# Design review: a minibinder against Chy400_2003

The target was the nucleotide-binding protein Chy400_2003 from Chloroflexus aurantiacus.

Target sequence: MPAENSFDIVSDFDQQELVNAVDQTLREVQTRYDLKDAGVTITLTKTELIIEADSEMSLRSVRDVLETKALRRKLSLKIFDYGKPTDASGGRVRQVVTLRRGIDSELAKKLSKMIRDRFPKVQPRIQGDSLRVAGKSRDELQAVIAFLREREGEIPVPLQMTNYR

Starting binder sequence: NEEARREALDILQATLNIIRLERKKYERRASRSGSARRAAERLDALSRAVLQPFAQADDIIDYLDQIEERRNQ

Here is the predicted structure of the unmutated complex.
Amino acid sequence: MPAENSFDIVSDFDQQELVNAVDQTLREVQTRYDLKDAGVTITLTKTELIIEADSEMSLRSVRDVLETKALRRKLSLKIFDYGKPTDASGGRVRQVVTLRRGIDSELAKKLSKMIRDRFPKVQPRIQGDSLRVAGKSRDELQAVIAFLREREGEIPVPLQMTNYR
Amino acid sequence: NEEARREALDILQATLNIIRLERKKYERRASRSGSARRAAERLDALSRAVLQPFAQADDIIDYLDQIEERRNQ
């Protein structure tokens, strides 16, 4: 459509930067007096982080360090979906942290409604784990971006805009 | 703005580290003292409160830039 403009809304993060943040976390934990003997391990995959430690208090301390390292690497803390700590062998505690990647169908419906309610001439369309936003005015599409940025505290995942046409 | 962002994150990290070390002092006594356990719990809650504004931002650089623009009008 030559008379229409669009962009995509996605939610992603750089996995290598998260690997680096985890490595920095483990190095700090190994040198800190109050954490070095807590038996901390962090296992990272593309979909989750698993943290083990000697107590819930140590686990929370490791989480604080991890989040600081993630921020230094420009990662949004919204990517971390913390599960409840559970018991592990040897009196240890374990916490699974699911990594938030992509826009699920419930969030896509919420974002679509937010956009259409404020910008009735703009057409958001769900495309798998992303959202395409189309309209006739580039200025109006920029206003959509600004609107979402203002409301980022209400949105549970980090958003990126890409694929501008 | 890169230097300002780095300084803000350095201060954040130093603040969290101070809270953590103070919390550890009370953790040692928490099994024997309810007041020490409550102090450790309050310091843990303070750490989360310090991190909360950053947890709501998609991009910490952009968040800090927006604050700076508002102050400059």
């Amino acid at each position: 459509m030559p008379a229409e403009n669009s962009f995509d809304i996605v939610s992603d993060f750089d996995q290598q930067e998260l690997v680096n943040a985890v490595d920095q976390t483990l190095r700090e934990v190994q040198t800190r007096y109050d954490l070095k003997d807590a038996g901390v391990t962090i296992t990272l995959t593309k979909t989750e982080l698993i943290i083990e430690a000697d107590s819930e208090m140590s686990l929370r301390s490791v989480r604080d360090v991890l989040e600081t390292k993630a921020l230094r690497r420009k990662l949004s803390l919204k990517i971390f979906d913390y599960g409840k700590p559970t018991d592990a062998s040897g009196g240890r505690v374990r916490q699974v942290v699911t990594l938030r990647r992509g826009i699920d169908s419930e969030l896509a419906k919420k974002l679509s409604k937010m956009i259409r309610d404020r910008f009735p001439k703009v057409q958001p369309r769900i495309q798998g784990d992303s959202l395409r936003v189309a309209g006739k005015s580039r200025d109006e599409l920029q206003a959509v971006i600004a609107f979402l940025r203002e409301r980022e505290g209400e949105i549970p995942v980090p958003l990126q805009m890409t694929n501008y046409r | 703005n890169e230097e300002a962002r780095r300084e803000a994150l350095d201060i954040l990290q130093a603040t969290l580290n101070i809270i953590r070390l103070e919390r550890k002092k009370y953790e040692r006594r928490a099994s024997r003292s309810g007041s020490a356990r409550r102090a450790a719990e309050r310091l843990d809650a303070l750490s989360r409160a310090v991190l909360q504004p950053f947890a709501q931002a998609d991009d910490i650089i952009d968040y800090l830039d927006q604050i700076e623009e508002r102050r400059n009008q």

Every structure and outcome here was computed, with a prediction rather than an experiment settling each verdict.

## Helix 1 beside the target's Met57 and Ser61

The predicted binding outlook for Arg23→Met was negative. In the starting design, Arg23 on the binder's first helix lay against the target's Met57 and hydrogen-bonded to its Ser61. Methionine kept a long, flexible chain but gave up the polar tip, so the missing hydrogen bond was a plausible cause. The variant could not be placed reliably on the target, and the starting design remained the incumbent.

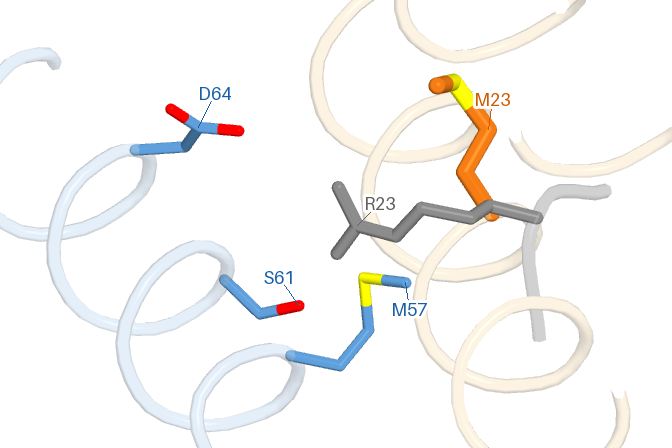
Arg23→Met laid onto the earlier design's pose, with the old side chain in gray, the new one in orange and the target's Met57, Ser61 and Asp64 in blue. These views use one predicted model apiece and draw its polar contacts as dashes; the text follows the consensus of the predictions, so the two can differ.

## Helix 3 and the loop before it

With Asp62→Gln, the binder's predicted affinity stayed about where it was. Asp62, on helix 3, had no consistent partner on the target, and glutamine only grazed the target's Arg149. The negative charge seemed to matter little this far out, and the swap was not kept.

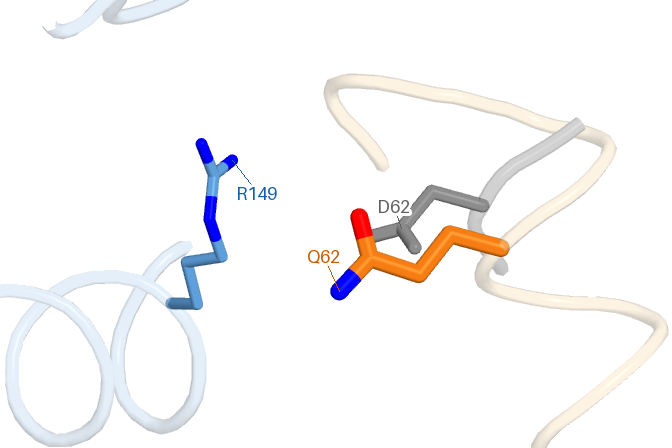
Asp62→Gln, shown with the target's Arg149.

The binder was next modified through Asp58→Arg, and its computed affinity fell. From the loop after helix 2, Asp58 had formed a salt bridge with the target's Lys78, hydrogen-bonded to the backbone of its Leu159, and rested against its Pro158 and like-charged Glu152. The arginine variant had no dependable binding mode. Reversing the charge probably cost more at Lys78 and the backbone than it could recover near Glu152, and Asp58 stayed.

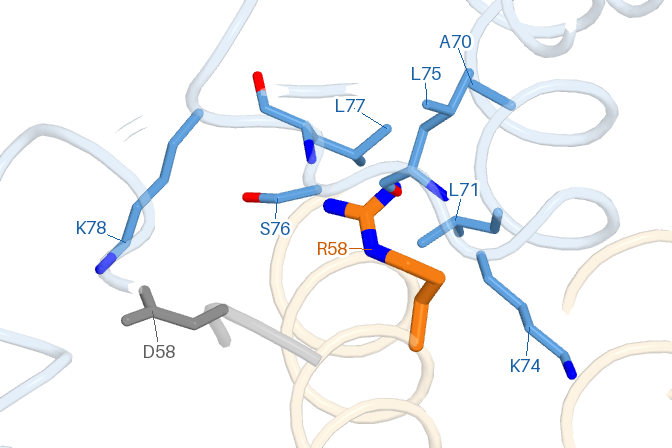
Asp58→Arg laid onto the earlier design's pose, with target residues including Lys74, Ser76, Leu77 and Lys78.

## Along the face of helix 1

Under the Leu12→Val variant, the modelled interaction was essentially unaffected. The binder's Leu12 had only brushed the target's Leu71, and the shorter valine made no lasting contact. The binder's Arg5 also came away from the target's Lys74 at no evident cost. The incumbent was unchanged.

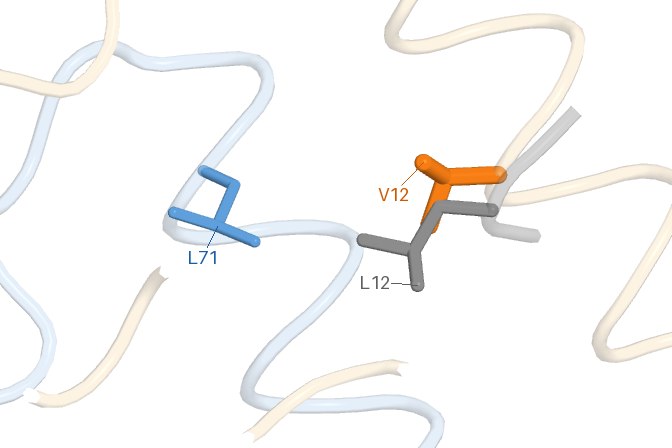
Leu12→Val, shown with the target's Leu71.

The predicted binding call for Glu27→Leu was no real change. Both side chains leaned on the target's Met57, suggesting that this contact needed no charge. Elsewhere, binder Leu9 gained a backbone hydrogen bond to target Arg72 and binder Lys24 reached target Tyr33, while binder Asn17 and Arg20 lost their links to target Arg32 and Ser61, respectively. These shifts may have cancelled out, and Glu27 was retained.

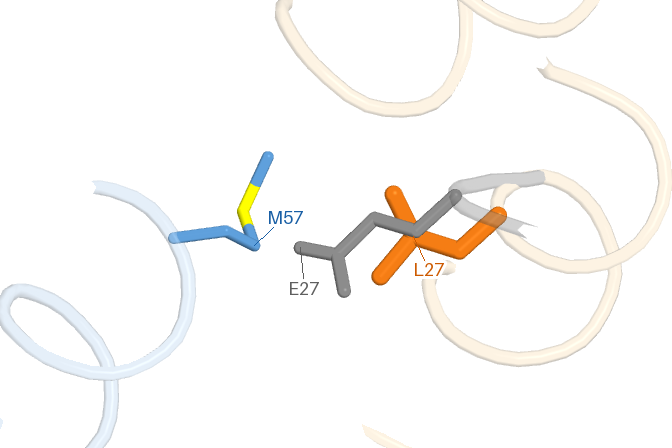
Glu27→Leu, shown with the target's Met57.

The bottom line on Arg20→Lys was poorer predicted binding. The binder's Arg20 had made a salt bridge to the target's Asp34 and touched its Ser61, despite lying near the target's positive Arg32. Lysine preserved the charge, yet the variant found no trustworthy position and was dropped. Positive charge alone was apparently insufficient here, perhaps because a small, strongly hydrated ammonium tip fitted the site less well than arginine's flat guanidinium.

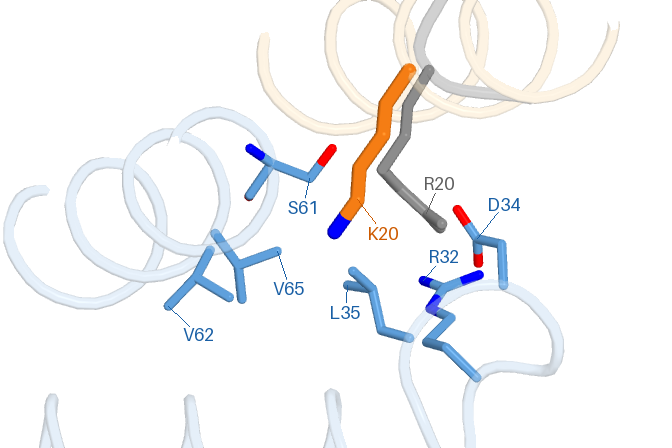
Arg20→Lys laid onto the earlier design's pose, with target residues including Arg32, Asp34, Ser61 and Val65.

For Arg23→Phe, the computed binding outlook was negative. A rigid aromatic ring could in principle have covered the target's Met57, but it could not reproduce arginine's hydrogen bond to the target's Ser61, and the modelled complex was too uncertain to read. Both nonpolar replacements had now fared worse, which pointed to a role for the polar end of Arg23. Arginine stayed.

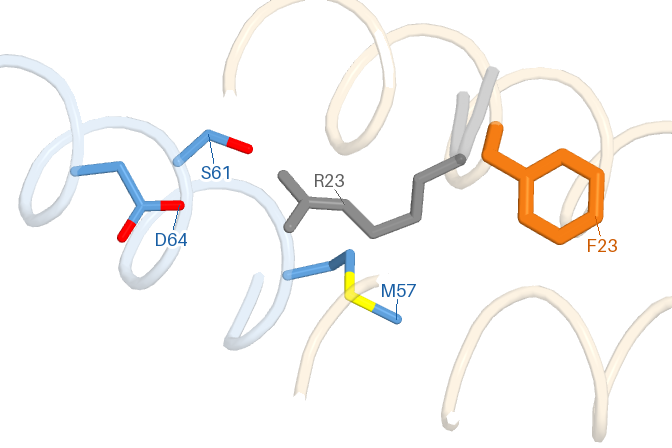
Arg23→Phe laid onto the earlier design's pose, with the target's Met57, Ser61 and Asp64.

With Asn17→Asp, the expected affinity remained much the same. The binder's Asn17 had hydrogen-bonded to Arg32 in a target loop. An acid might have turned that into a salt bridge, but the modelled aspartate made only glancing contact with the arginine. The swap was not carried forward.

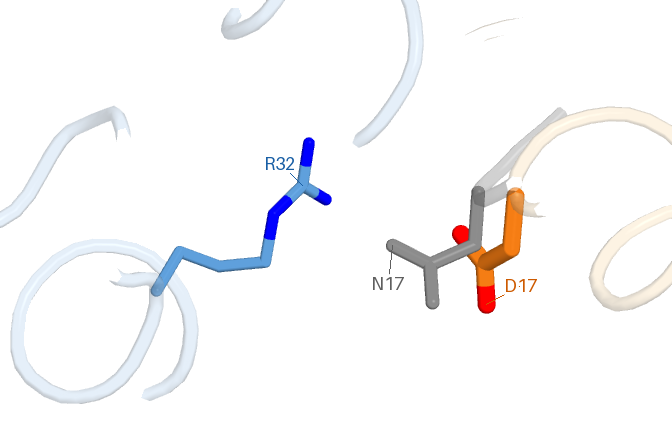
Asn17→Asp, shown with the target's Arg32.

## The binder loop at the target's Ser76

When the binder was altered through Ala57→Glu, its predicted affinity held steady. Ala57 had a backbone hydrogen bond to the target's Ser76, whereas glutamate merely skimmed that serine and the target's Glu152. On binder helix 3, Ile60 and Tyr63 picked up the target's Arg149 and Thr162, respectively, while binder Arg5 left target Lys74. The exchange brought no net benefit, and Ala57 remained.

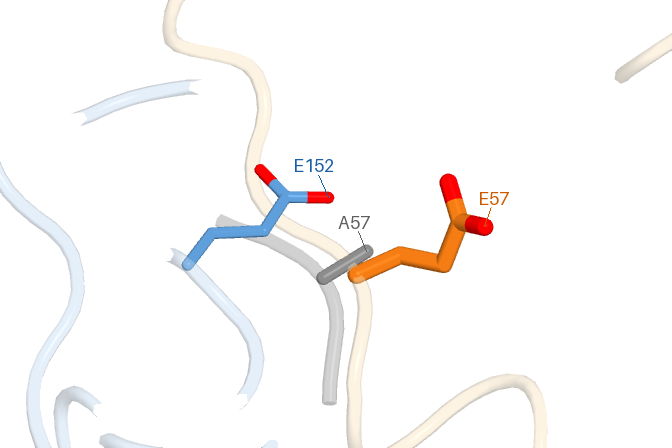
Ala57→Glu, shown with the target's Glu152.

## Helix 1 against the target's Arg32–Asp34 loop and Thr68

Under the Lys24→Tyr variant, interaction with the target was predicted to be strongly favoured. The binder's Lys24 had rested against the target's Asp34 without forming a salt bridge. Tyrosine kept that contact and added the target's Tyr33, probably because a broad ring covered the loop better than a flexible charged chain. The binder's Arg20 also settled against the target's Asp64, which replaced Asp34 as its salt-bridge partner. This variant became the incumbent, and Tyr24 was carried forward.

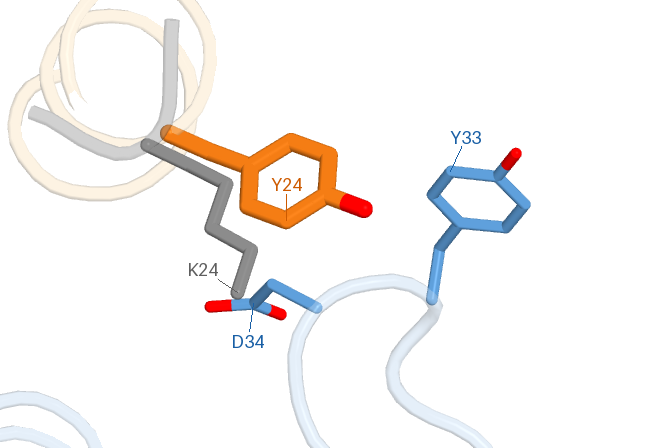
Lys24→Tyr, shown with the target's Tyr33 and Asp34.

The computed binding call for Leu16→Phe was a large loss against the new incumbent. The binder's Leu16 had only just reached the target's Thr68, and with phenylalanine no convincing complex emerged. A light contact need not mean spare room: the ring may have crowded the interface or disturbed the binder's own helices. Leu16 was kept.

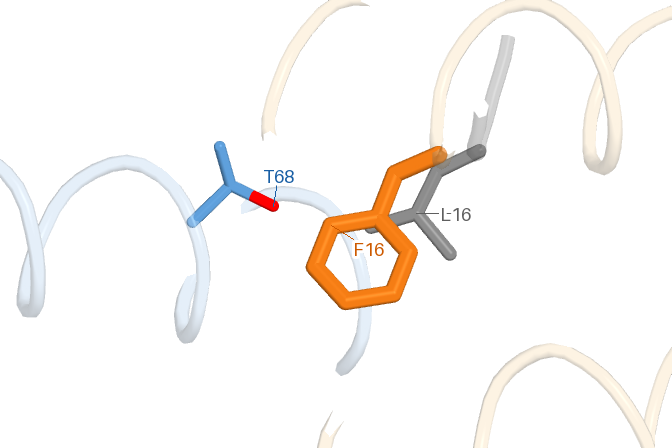
Leu16→Phe, shown with the target's Thr68.

Asn17→Lys came down to far poorer predicted binding. Asparagine's hydrogen bond to the target's Arg32 gave way to a lysine pressed against that same positive residue, and binder Leu51 lost contact with target Asp64. Charge repulsion was the likeliest reason, since aspartate had earlier given up the hydrogen bond without a clear penalty. The incumbent stood.

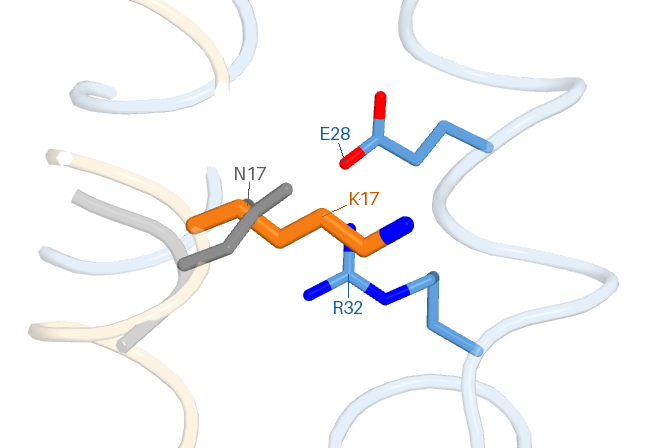
Asn17→Lys, shown with the target's Glu28 and Arg32.

## Helix 2 at the target's Leu77

The modelled binding outlook for Ala55→Val was negative. Ala55, late in the binder's second helix, sat against the target's Leu77. Valine did the same without finding a new partner, while binder Arg20 lost its close fit against target Asp64. The branched side chain, bulkier and less suited to a helix, may have nudged the binder out of position. Alanine was retained.

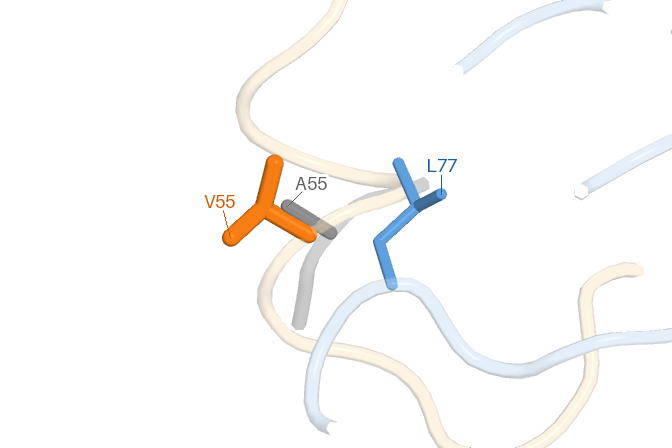
Ala55→Val, shown with the target's Leu77.

## The start of helix 1 at the target's Arg72 and Lys74

With Arg5→Ile, predicted affinity fell sharply. In the incumbent, the binder's Arg5 hydrogen-bonded to the backbone of the target's Arg72 and lay along its Lys74. Isoleucine had neither the reach nor a side-chain donor to do likewise, which may explain the loss, although the variant's placement was too doubtful to confirm it. The swap was discarded.

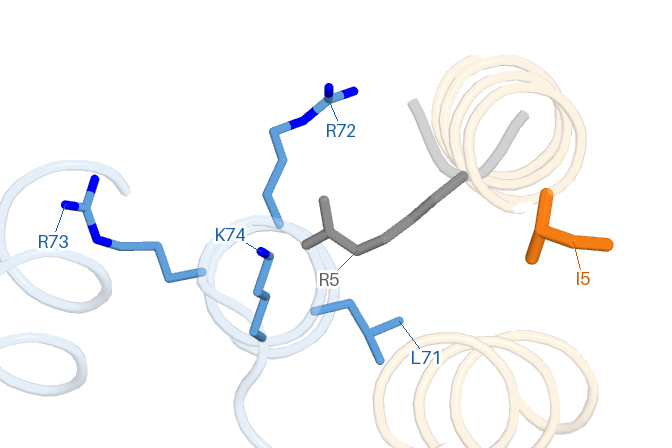
Arg5→Ile laid onto the earlier design's pose, with the target's Leu71, Arg72, Arg73 and Lys74.

The same position was changed through Arg5→Trp, and computed affinity fell. Tryptophan found no stable partner, binder Leu9 and Gln13 both lost contacts with target Arg72, and binder Arg20 no longer nestled against target Asp64. New contacts, including a hydrogen bond from binder Gln13 to target Lys69, did not compensate. Arg5 was kept, and in this incumbent it appeared to help seat the helix beside Arg72.

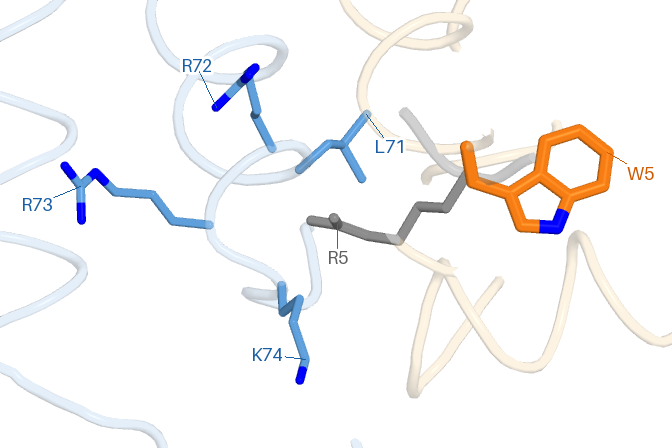
Arg5→Trp, shown with the target's Leu71, Arg72, Arg73 and Lys74.

## The middle of helix 1 between the target's loop and helix

Under the Arg20→Tyr variant, the predicted interaction was disfavoured. Arginine's salt bridge to the target's Asp64 became a hydrogen bond, with the ring lying against the target's Arg32 and Asp64. Binder Gln13 lost its hydrogen bond to target Arg72, and binder Arg48 lost both its packing against target Arg63 and its salt bridge to Asp64. The stiff ring may have relieved repulsion from Arg32 at the price of a poorer overall fit. It was not adopted.

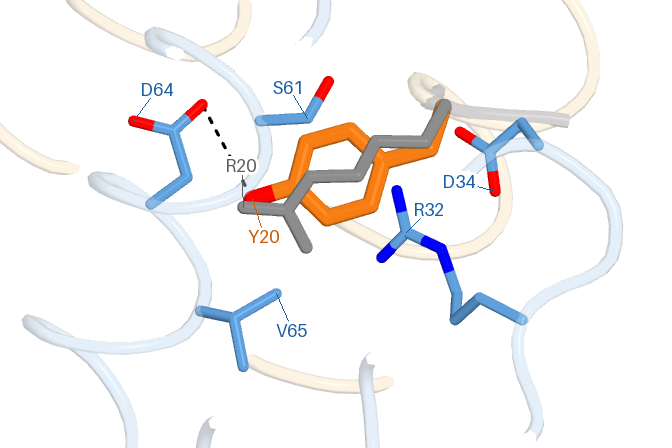
Arg20→Tyr, shown with the target's Arg32, Asp34, Ser61, Asp64 and Val65.

The predicted binding call for Arg20→Met was a large gain. Methionine gave up the salt bridge to the target's Asp64, but removed a positive charge from beside its Arg32 and tucked in among its Arg32, Ser61, Asp64 and Val65. Binder Leu21 reached target Asp34 and binder Ser47 hydrogen-bonded to Asp64, although binder Gln13 came off target Thr68.

Set beside lysine and tyrosine, this suggested a site suited to a chain that was both uncharged and pliable, since each of those offered only one of the two properties. The variant became the incumbent, carrying Met20 together with Tyr24.

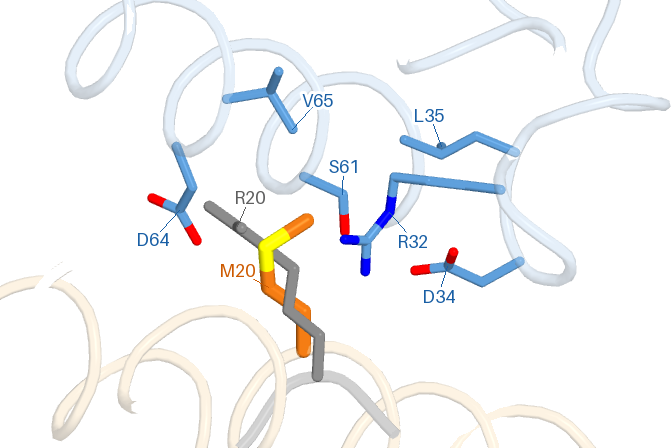
Arg20→Met, shown with target residues including Arg32, Ser61, Asp64 and Val65.

The bottom line on Leu16→Phe, now tried alongside Met20, was far poorer modelled binding. Leucine still only brushed the target's Thr68, and phenylalanine again left the binder without a credible placement. A slimmer neighbour one helical turn away had evidently not made the ring acceptable, though the contacts did not reveal why. Leu16 stayed.

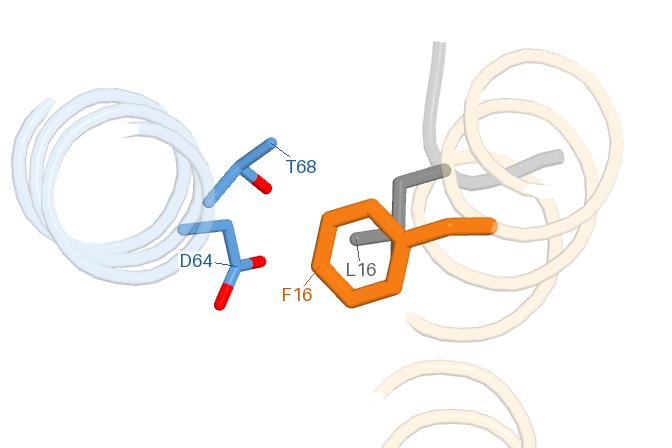
Leu16→Phe, shown with the target's Asp64 and Thr68.

## The rim around the target's Arg72

The expected binding outlook for Arg6→Glu was negative. Arg6, early in binder helix 1, had made only marginal contact with the target's Arg72. Glutamate formed a salt bridge with it, and binder Glu2 gained another with target Lys74. These apparently favourable contacts did not explain the result, and the swap was not kept.

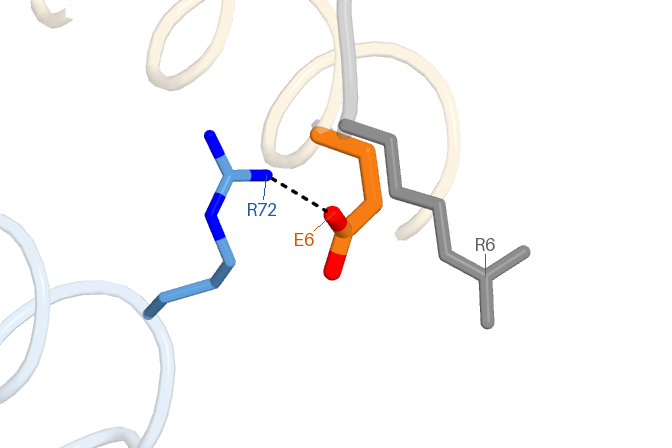
Arg6→Glu, shown with the target's Arg72.

## The interface as a whole

The best design was Arg20→Met + Lys24→Tyr, predicted to bind far better than the starting binder. Each swap had produced a large computed gain at its own step.

Final binder sequence: NEEARREALDILQATLNIIMLERYKYERRASRSGSARRAAERLDALSRAVLQPFAQADDIIDYLDQIEERRNQ

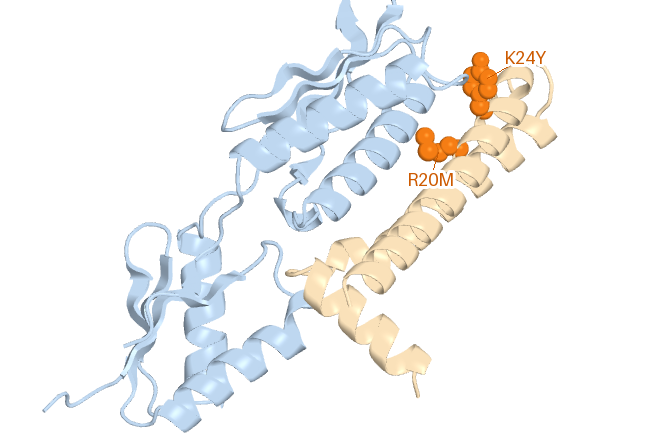
The whole final complex, with the target in pale blue, the binder in pale orange and the changed side chains, Met20 and Tyr24, as orange spheres.

The predictions favoured a binder whose first helix ran along the target's Met57–Arg72 helix and covered the neighbouring Arg32–Asp34 loop. The best choices there were a flexible, nonpolar methionine at binder position 20 and an aromatic tyrosine at position 24, which in the final model touched the target's Tyr33, Asp34 and Met57. Around them, the predictions preferred arginine at binder position 23, for the target's Met57 and Ser61, and a small polar or acidic residue at position 17, facing its Arg32. The binder's Leu9, Asp10 and Gln13 together held the target's Arg72.

On helix 2, binder Asp44 paired with target Arg60, binder Ser47, Arg48 and Leu51 gathered around target Asp64, and binder Phe54 met target Leu71, although none of these was varied. The models preferred a small alanine at binder position 55, against the target's Leu77, and an acid at position 58, for its Lys78 and the backbone of its Leu159. Binder positions 12, 27, 57 and 62 each tolerated the one swap tried.

The predictions argued against lysine at binder position 17, lysine or tyrosine at 20, arginine at 58, extra bulk at 16 or 55, nonpolar replacements for Arg5 or Arg23, and glutamate at 6. Although this face of the target was rich in charges, the computed gains came with uncharged side chains fitted closely against its loop, while the added salt bridges at the rim brought none.